The site on this target, a Dabb family protein from Fodinicola, posed a mixed chemical problem. A strand offered backbone groups for hydrogen bonding, while the helix beside it presented both charged and nonpolar side chains. The binder, an antibody Fv, had to match these different surfaces at once.

Target sequence: MIMHVVTFTWRPDASEDQIRALTKELATLPSKIPALRSYHFGPDLRLRDGNADFAVAAVVDDADGVRGYLEHPAHVELVKNFVQPIVAGRNAVQMAIAD

Starting design: VH: EVQLVESGGGLVQPGGSLRLSCAASGFTFSVADIHWVRQAPGKGLEWVAYIRVYNSKTSYADSVKGRFTISADTSKNTAYLQMNSLRAEDTAVYYCARFIDLLRASITRDGNDLNDYWGQGTLVTVSS VL: DIQMTQSPSSLSASVGDRVTITCRASQSIIDDLAWYQQKPGKAPKLLIYSATTLQSGVPSRFSGSRSGTDFTLTISSLQPEDFATYYCQQDRTYPYTFGQGTKVEIK

Here is the predicted structure of the unmutated complex.
Amino acid sequence: MIMHVVTFTWRPDASEDQIRALTKELATLPSKIPALRSYHFGPDLRLRDGNADFAVAAVVDDADGVRGYLEHPAHVELVKNFVQPIVAGRNAVQMAIAD
Amino acid sequence: EVQLVESGGGLVQPGGSLRLSCAASGFTFSVADIHWVRQAPGKGLEWVAYIRVYNSKTSYADSVKGRFTISADTSKNTAYLQMNSLRAEDTAVYYCARFIDLLRASITRDGNDLNDYWGQGTLVTVSS
Amino acid sequence: DIQMTQSPSSLSASVGDRVTITCRASQSIIDDLAWYQQKPGKAPKLLIYSATTLQSGVPSRFSGSRSGTDFTLTISSLQPEDFATYYCQQDRTYPYTFGQGTKVEIK
């Protein structure tokens, strides 16, 4: 399987309400996106200095699953409406994981 | 499966002390918020306190501030409610709960953590 | 603190009735409102979170709505298992607070 991991750093003016609205929308994606085998997200715990602010991890079967997640209309609209207004930085990795 | 099991309830005199325990299993205790909610006989629900386990952040209802202390022991997956200077109005069934957490989730085909979880409650009676 | 004023305190209804319970917050909580059902001797059960979102496994006859600081729980067609006490709870700011409860009794 493949894990698509993304980290976000928020703009300084991002509000707690905007972050909460994002997390509510993220919770809806597993029921809308068949490619998702599992979906994990949340704010950083601040256990170390220098961490990003938030992470999303999506598990899919294969490269077609990555595409089926990233290009799904529900994901595209979520990114436009809930991520783009508050994001300052983004990094992503797609890594192989055991089935 | 998620389980929360309260213990430590009983009869205590006014001014006395009692310690409740909430033993947790089936979820990652160290990153959870654990809440206490009480219900006096025949009355409604009253939120009492919470602890954010990973950083020990707490908050208390005004009715218990200065008398109750919530704590957690990650080595035992257990939260505690230390109740001091008990009064008759503290008589209630005490529930520990993990409320639905909308800030984070882990969703799989086997299940998800987008649920609330409550224990069955433990009775505290404060009477002469 | 945010006060949650719930009404009515009790109601009597028949199977098949439409039941409406209201809850008003003393200040804005946006949509940070949960509805719980409680049967005697049992812990509360979450029905609705974020004012309008139905918890998994809860029948579709339950619904929630929001208008400003006014929140409504509706049971479209009351069933025998719905006779219980219902609570709203705000989960926006500590201390979290519950409404006083609404007991739904058989007529």

Residues are numbered sequentially along each chain, not by an antibody convention. Every structure and outcome here was computed, and no binding was measured.

In the starting design, which served as the first baseline, CDR-H3 made backbone hydrogen bonds with the target's Tyr39 and Phe41. Heavy Val31 and Tyr54 rested against target Leu45, and the light chain formed salt bridges with target Asp17, Arg20 and Lys24.

## Heavy L102I

The predicted effect of heavy L102I, in CDR-H3, was positive, and this variant became the baseline. Isoleucine kept leucine's backbone hydrogen bond to target Thr23, while heavy Arg104 loosened its contact with target Pro43. These contacts did not explain the gain, though branching closer to the backbone may have steadied the loop.

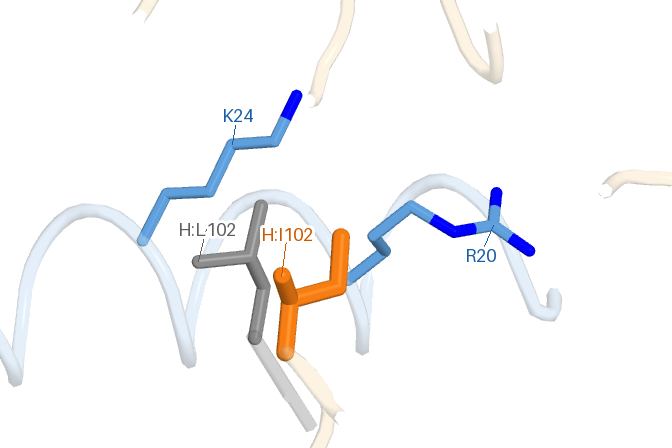
Heavy L102I near target Arg20 and Lys24, with the old side chain in gray, the new one in orange and target residues in blue. Each close-up shows one of several predicted models, with close polar atoms joined by dashes; a bond that most other predictions lack is treated as absent in the text.

## Heavy I102F

Predicted affinity decreased sharply with heavy I102F. Isoleucine had supported the hydrogen bond to target Thr23, but with phenylalanine the complex could not be modelled reliably. The ring may have been too bulky beside the helix.

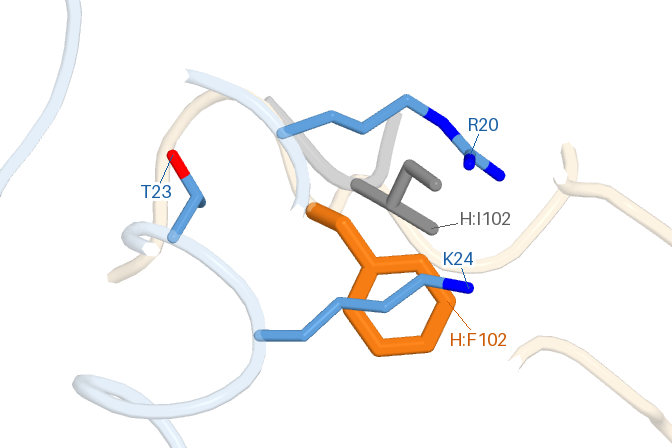
Heavy I102F with target Arg20, Thr23 and Lys24.

## Heavy I107W

Heavy I107W was far inferior by the score. This CDR-H3 isoleucine had nestled against target Ala27 and Pro30 while its backbone paired with Tyr39. Tryptophan left the binding arrangement uncertain, perhaps because its large rings could not fit without prying that pairing apart.

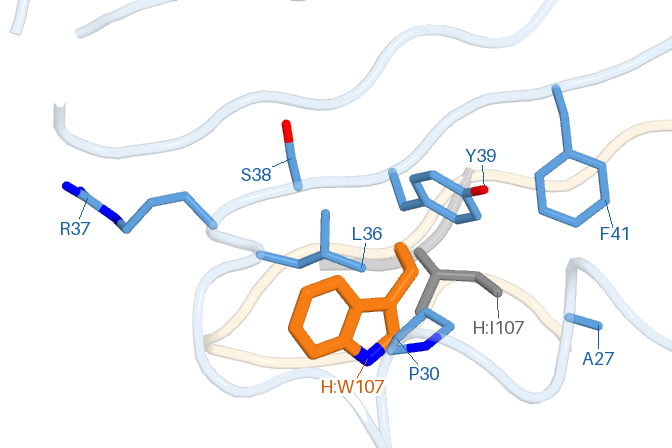
Heavy I107W with target Ala27, Pro30, Tyr39 and neighboring residues.

## Heavy R104L

Heavy R104L was expected to hurt badly. The arginine only grazed target Phe41, Gly42 and Pro43, yet the leucine variant had no dependable placement. So little contact could not account for the loss, and arginine may have mattered to the shape of CDR-H3 itself.

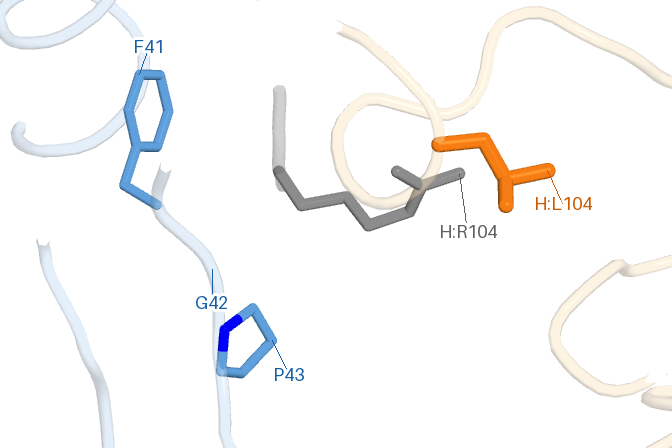
Heavy R104L laid onto the earlier design's pose, with target Phe41, Gly42 and Pro43.

## Light S50L

With light S50L, in CDR-L2, the predicted effect was strongly negative. Serine had only brushed target Lys24, whereas leucine pressed against it. More contact was no benefit here, possibly because a greasy group intruded on a charged patch.

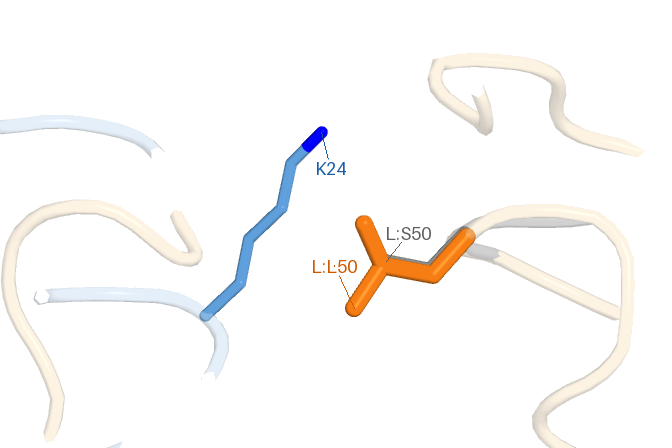
Light S50L beside target Lys24, with the old binder laid onto the new pose.

## Light I30F

Light I30F, in CDR-L1, brought a large decrease in predicted affinity. Both isoleucine and phenylalanine made only glancing contact with target Asp17. The ring found no new partner, and the contacts left the penalty unexplained.

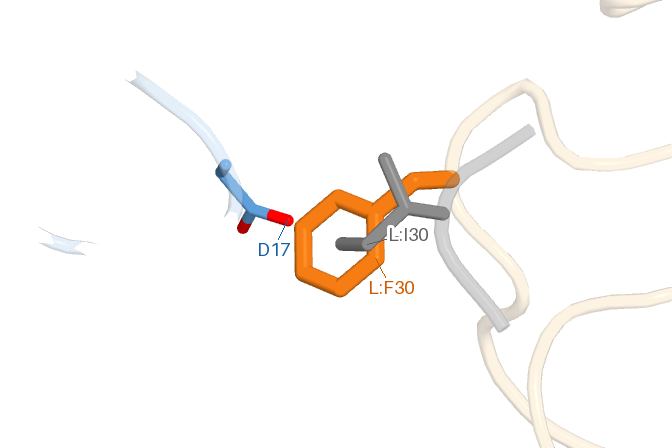
Light I30F beside target Asp17.

## Heavy A105Y

By the score, heavy A105Y was much inferior to the baseline. This CDR-H3 alanine had lain against target Phe41 and hydrogen bonded with it backbone to backbone. Tyrosine gave no trustworthy model of the complex, suggesting that such a close approach left little room for a ring.

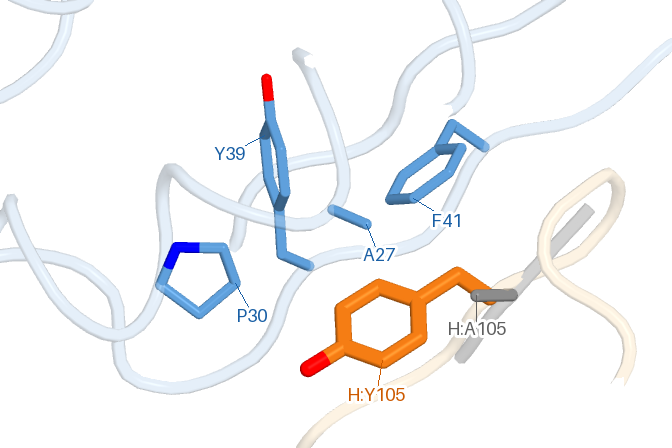
Heavy A105Y with target Ala27, Pro30, Tyr39 and Phe41.

## Heavy I102M

The predicted effect of heavy I102M was also strongly negative. The backbone hydrogen bond to target Thr23 gave way to a faint touch. Taken with leucine, isoleucine and phenylalanine, flexible methionine suggested that this position preferred a compact, branched aliphatic side chain.

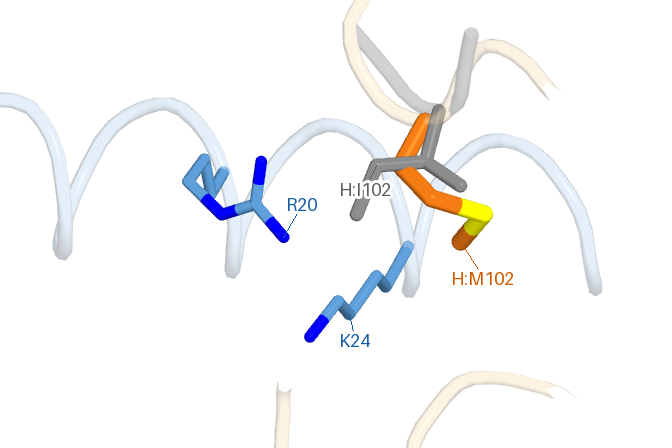
Heavy I102M with target Arg20 and Lys24.

## Heavy A105N

Heavy A105N was expected to hurt considerably. Asparagine preserved both the packing and the backbone bond with target Phe41, and light Asp32 gained a salt bridge to target Lys24. However, heavy Ile102 lost its hydrogen bond to target Thr23. As with tyrosine, outgrowing alanine may have displaced the loop.

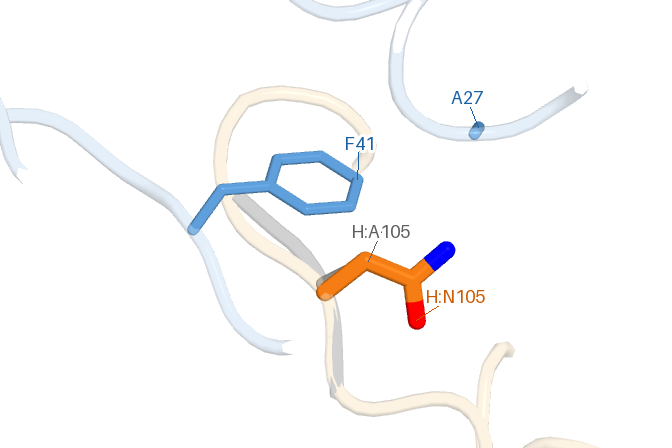
Heavy A105N with target Ala27 and Phe41.

## Heavy L103V

Predicted affinity decreased steeply with heavy L103V. The CDR-H3 leucine had leaned on target Arg20, whose long carbon stem can support nonpolar packing. Valine may have been too short to reach it, and the prediction did not settle on a credible complex.

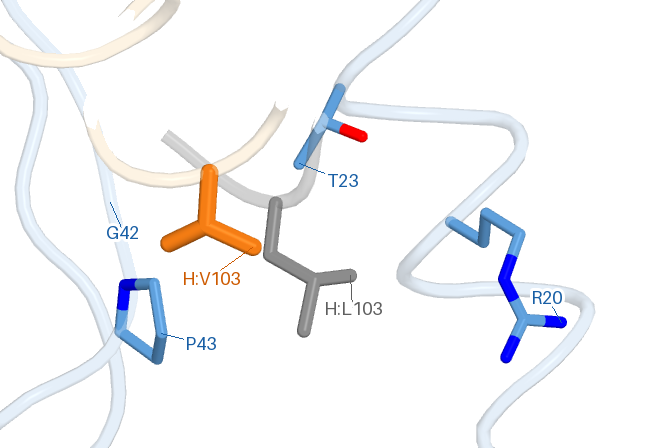
Heavy L103V laid onto the earlier design's pose, with target Arg20, Thr23, Gly42 and Pro43.

## Heavy R109E

Heavy R109E, in CDR-H3, scored as far inferior. Arginine had hydrogen bonded to the backbone of target Pro34 and lain against Arg37 despite their shared charge. Glutamate formed a salt bridge with Arg37 but gave up those interactions. Donating a hydrogen bond to the backbone apparently mattered more than matching charges.

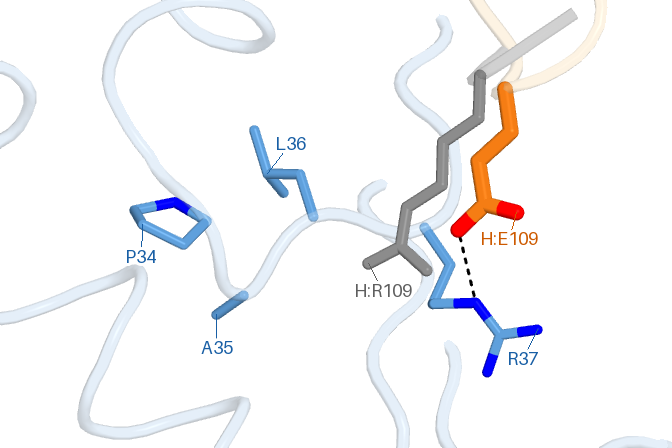
Heavy R109E with target Pro34, Ala35, Leu36 and Arg37.

## Light D31N

Light D31N had a large negative predicted effect. This CDR-L1 aspartate had formed a salt bridge with target Lys24, and with neutral asparagine the binder's position became doubtful. The two side chains are similar in size, so the charge was probably what counted.

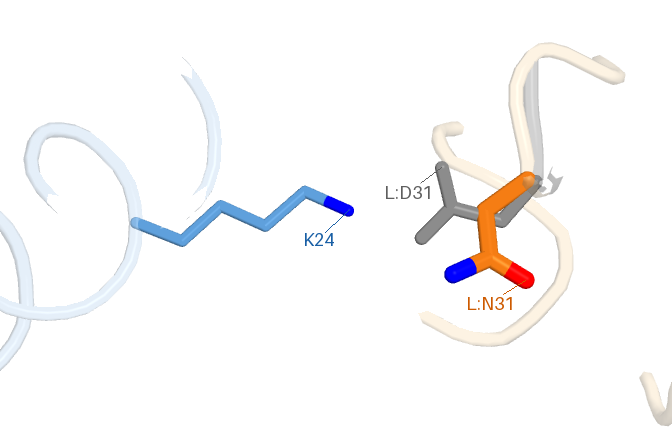
Light D31N laid onto the earlier design's pose, beside target Lys24.

## Heavy S106K

Heavy S106K was expected to hurt a great deal. The CDR-H3 serine had sat against target His40 and hydrogen bonded to it, whereas lysine produced no reliable arrangement. A long, charged side chain was probably hard to accommodate between residues whose backbones paired with the strand.

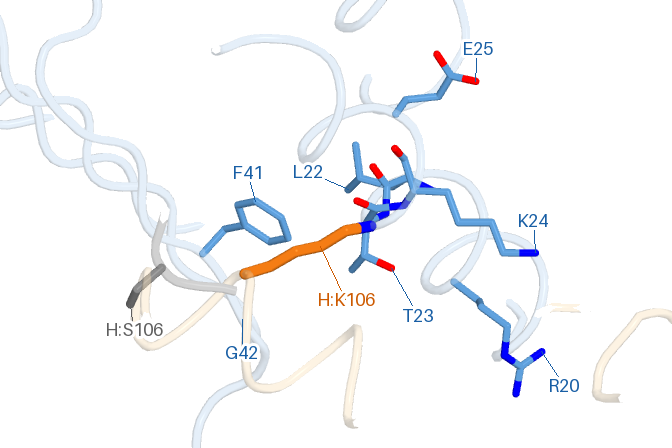
Heavy S106K laid onto the earlier design's pose, with target Arg20, Thr23, Lys24, Phe41 and nearby residues.

## Light D32N

Predicted affinity increased greatly with light D32N, which became the new baseline. This CDR-L1 position traded its salt bridge with target Arg20 for a slight touch, but its neighbors made new contacts. Light Asp31 gained a salt bridge to Arg20, light Ser50 hydrogen bonded to it, and light Arg92 no longer sat near its like charge. Heavy Ile102 also settled against target Lys24. Removing one of the adjacent negative charges may have freed Arg20 to find better partners.

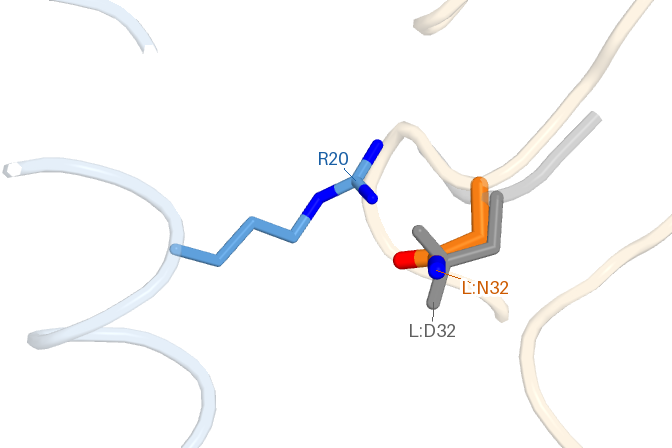
Light D32N beside target Arg20.

## Heavy R109W

For heavy R109W, the predicted effect was severely negative. In this baseline, arginine hydrogen bonded to the backbone of target Pro34 and Leu36 and lay along Arg37. Tryptophan left the complex poorly determined. Like glutamate, it probably could not replace arginine's long reach and hydrogen bond donors.

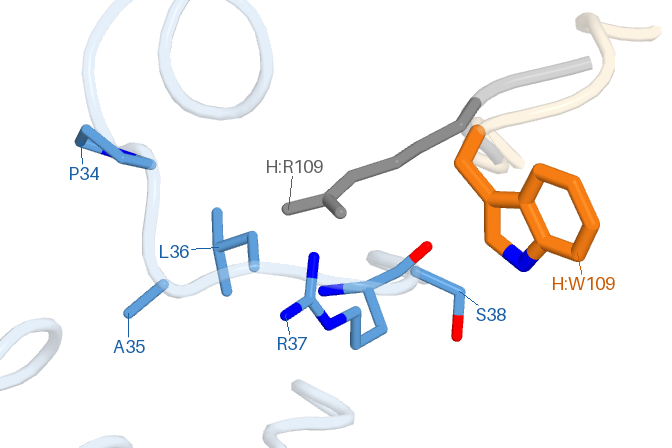
Heavy R109W with target Pro34, Ala35, Leu36, Arg37 and Ser38.

## What the predictions favor

The best design carried heavy L102I and light D32N. It was far superior to the start by the score, and its interface was predicted with confidence.

Final design: VH: EVQLVESGGGLVQPGGSLRLSCAASGFTFSVADIHWVRQAPGKGLEWVAYIRVYNSKTSYADSVKGRFTISADTSKNTAYLQMNSLRAEDTAVYYCARFIDILRASITRDGNDLNDYWGQGTLVTVSS VL: DIQMTQSPSSLSASVGDRVTITCRASQSIIDNLAWYQQKPGKAPKLLIYSATTLQSGVPSRFSGSRSGTDFTLTISSLQPEDFATYYCQQDRTYPYTFGQGTKVEIK

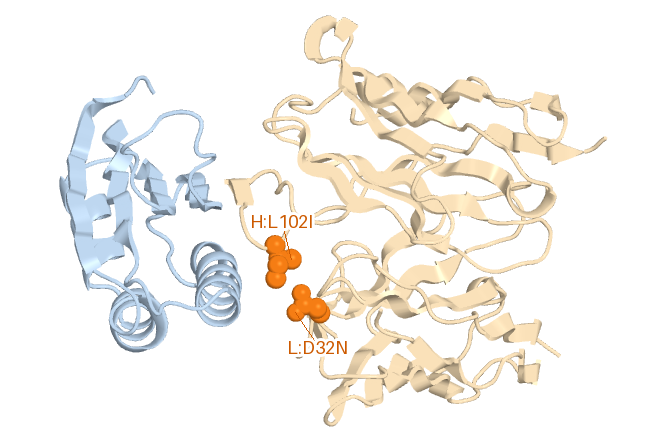
The whole final complex, with the target in pale blue, the binder in pale orange and the side chains that differ from the start as orange spheres.

The predictions favored a CDR-H3 fitted closely to the target's strand, with tiny Ala105 at Phe41, small polar Ser106 at His40, and aliphatic Ile107 pairing with Tyr39 beneath Ala27 and Pro30. Against the target's helix, they favored branched heavy Ile102 and the reach of heavy Leu103. Heavy Arg109 was preferred as a donor to the target's loop backbone, and heavy Arg104 was worth keeping despite its sparse contacts.

Around target Arg20 and Lys24, the favored light chain had a negative charge at 31, a neutral amide at 32 and a small hydroxyl at 50. Light Arg92 at target Asp17, heavy Thr108 at Ser38, and heavy Val31 and Tyr54 at Leu45 completed the interface, though these were never varied. The predictions argued against adding aromatic bulk, enlarging the small residues along the strand, and assuming that a salt bridge is always worth making or keeping.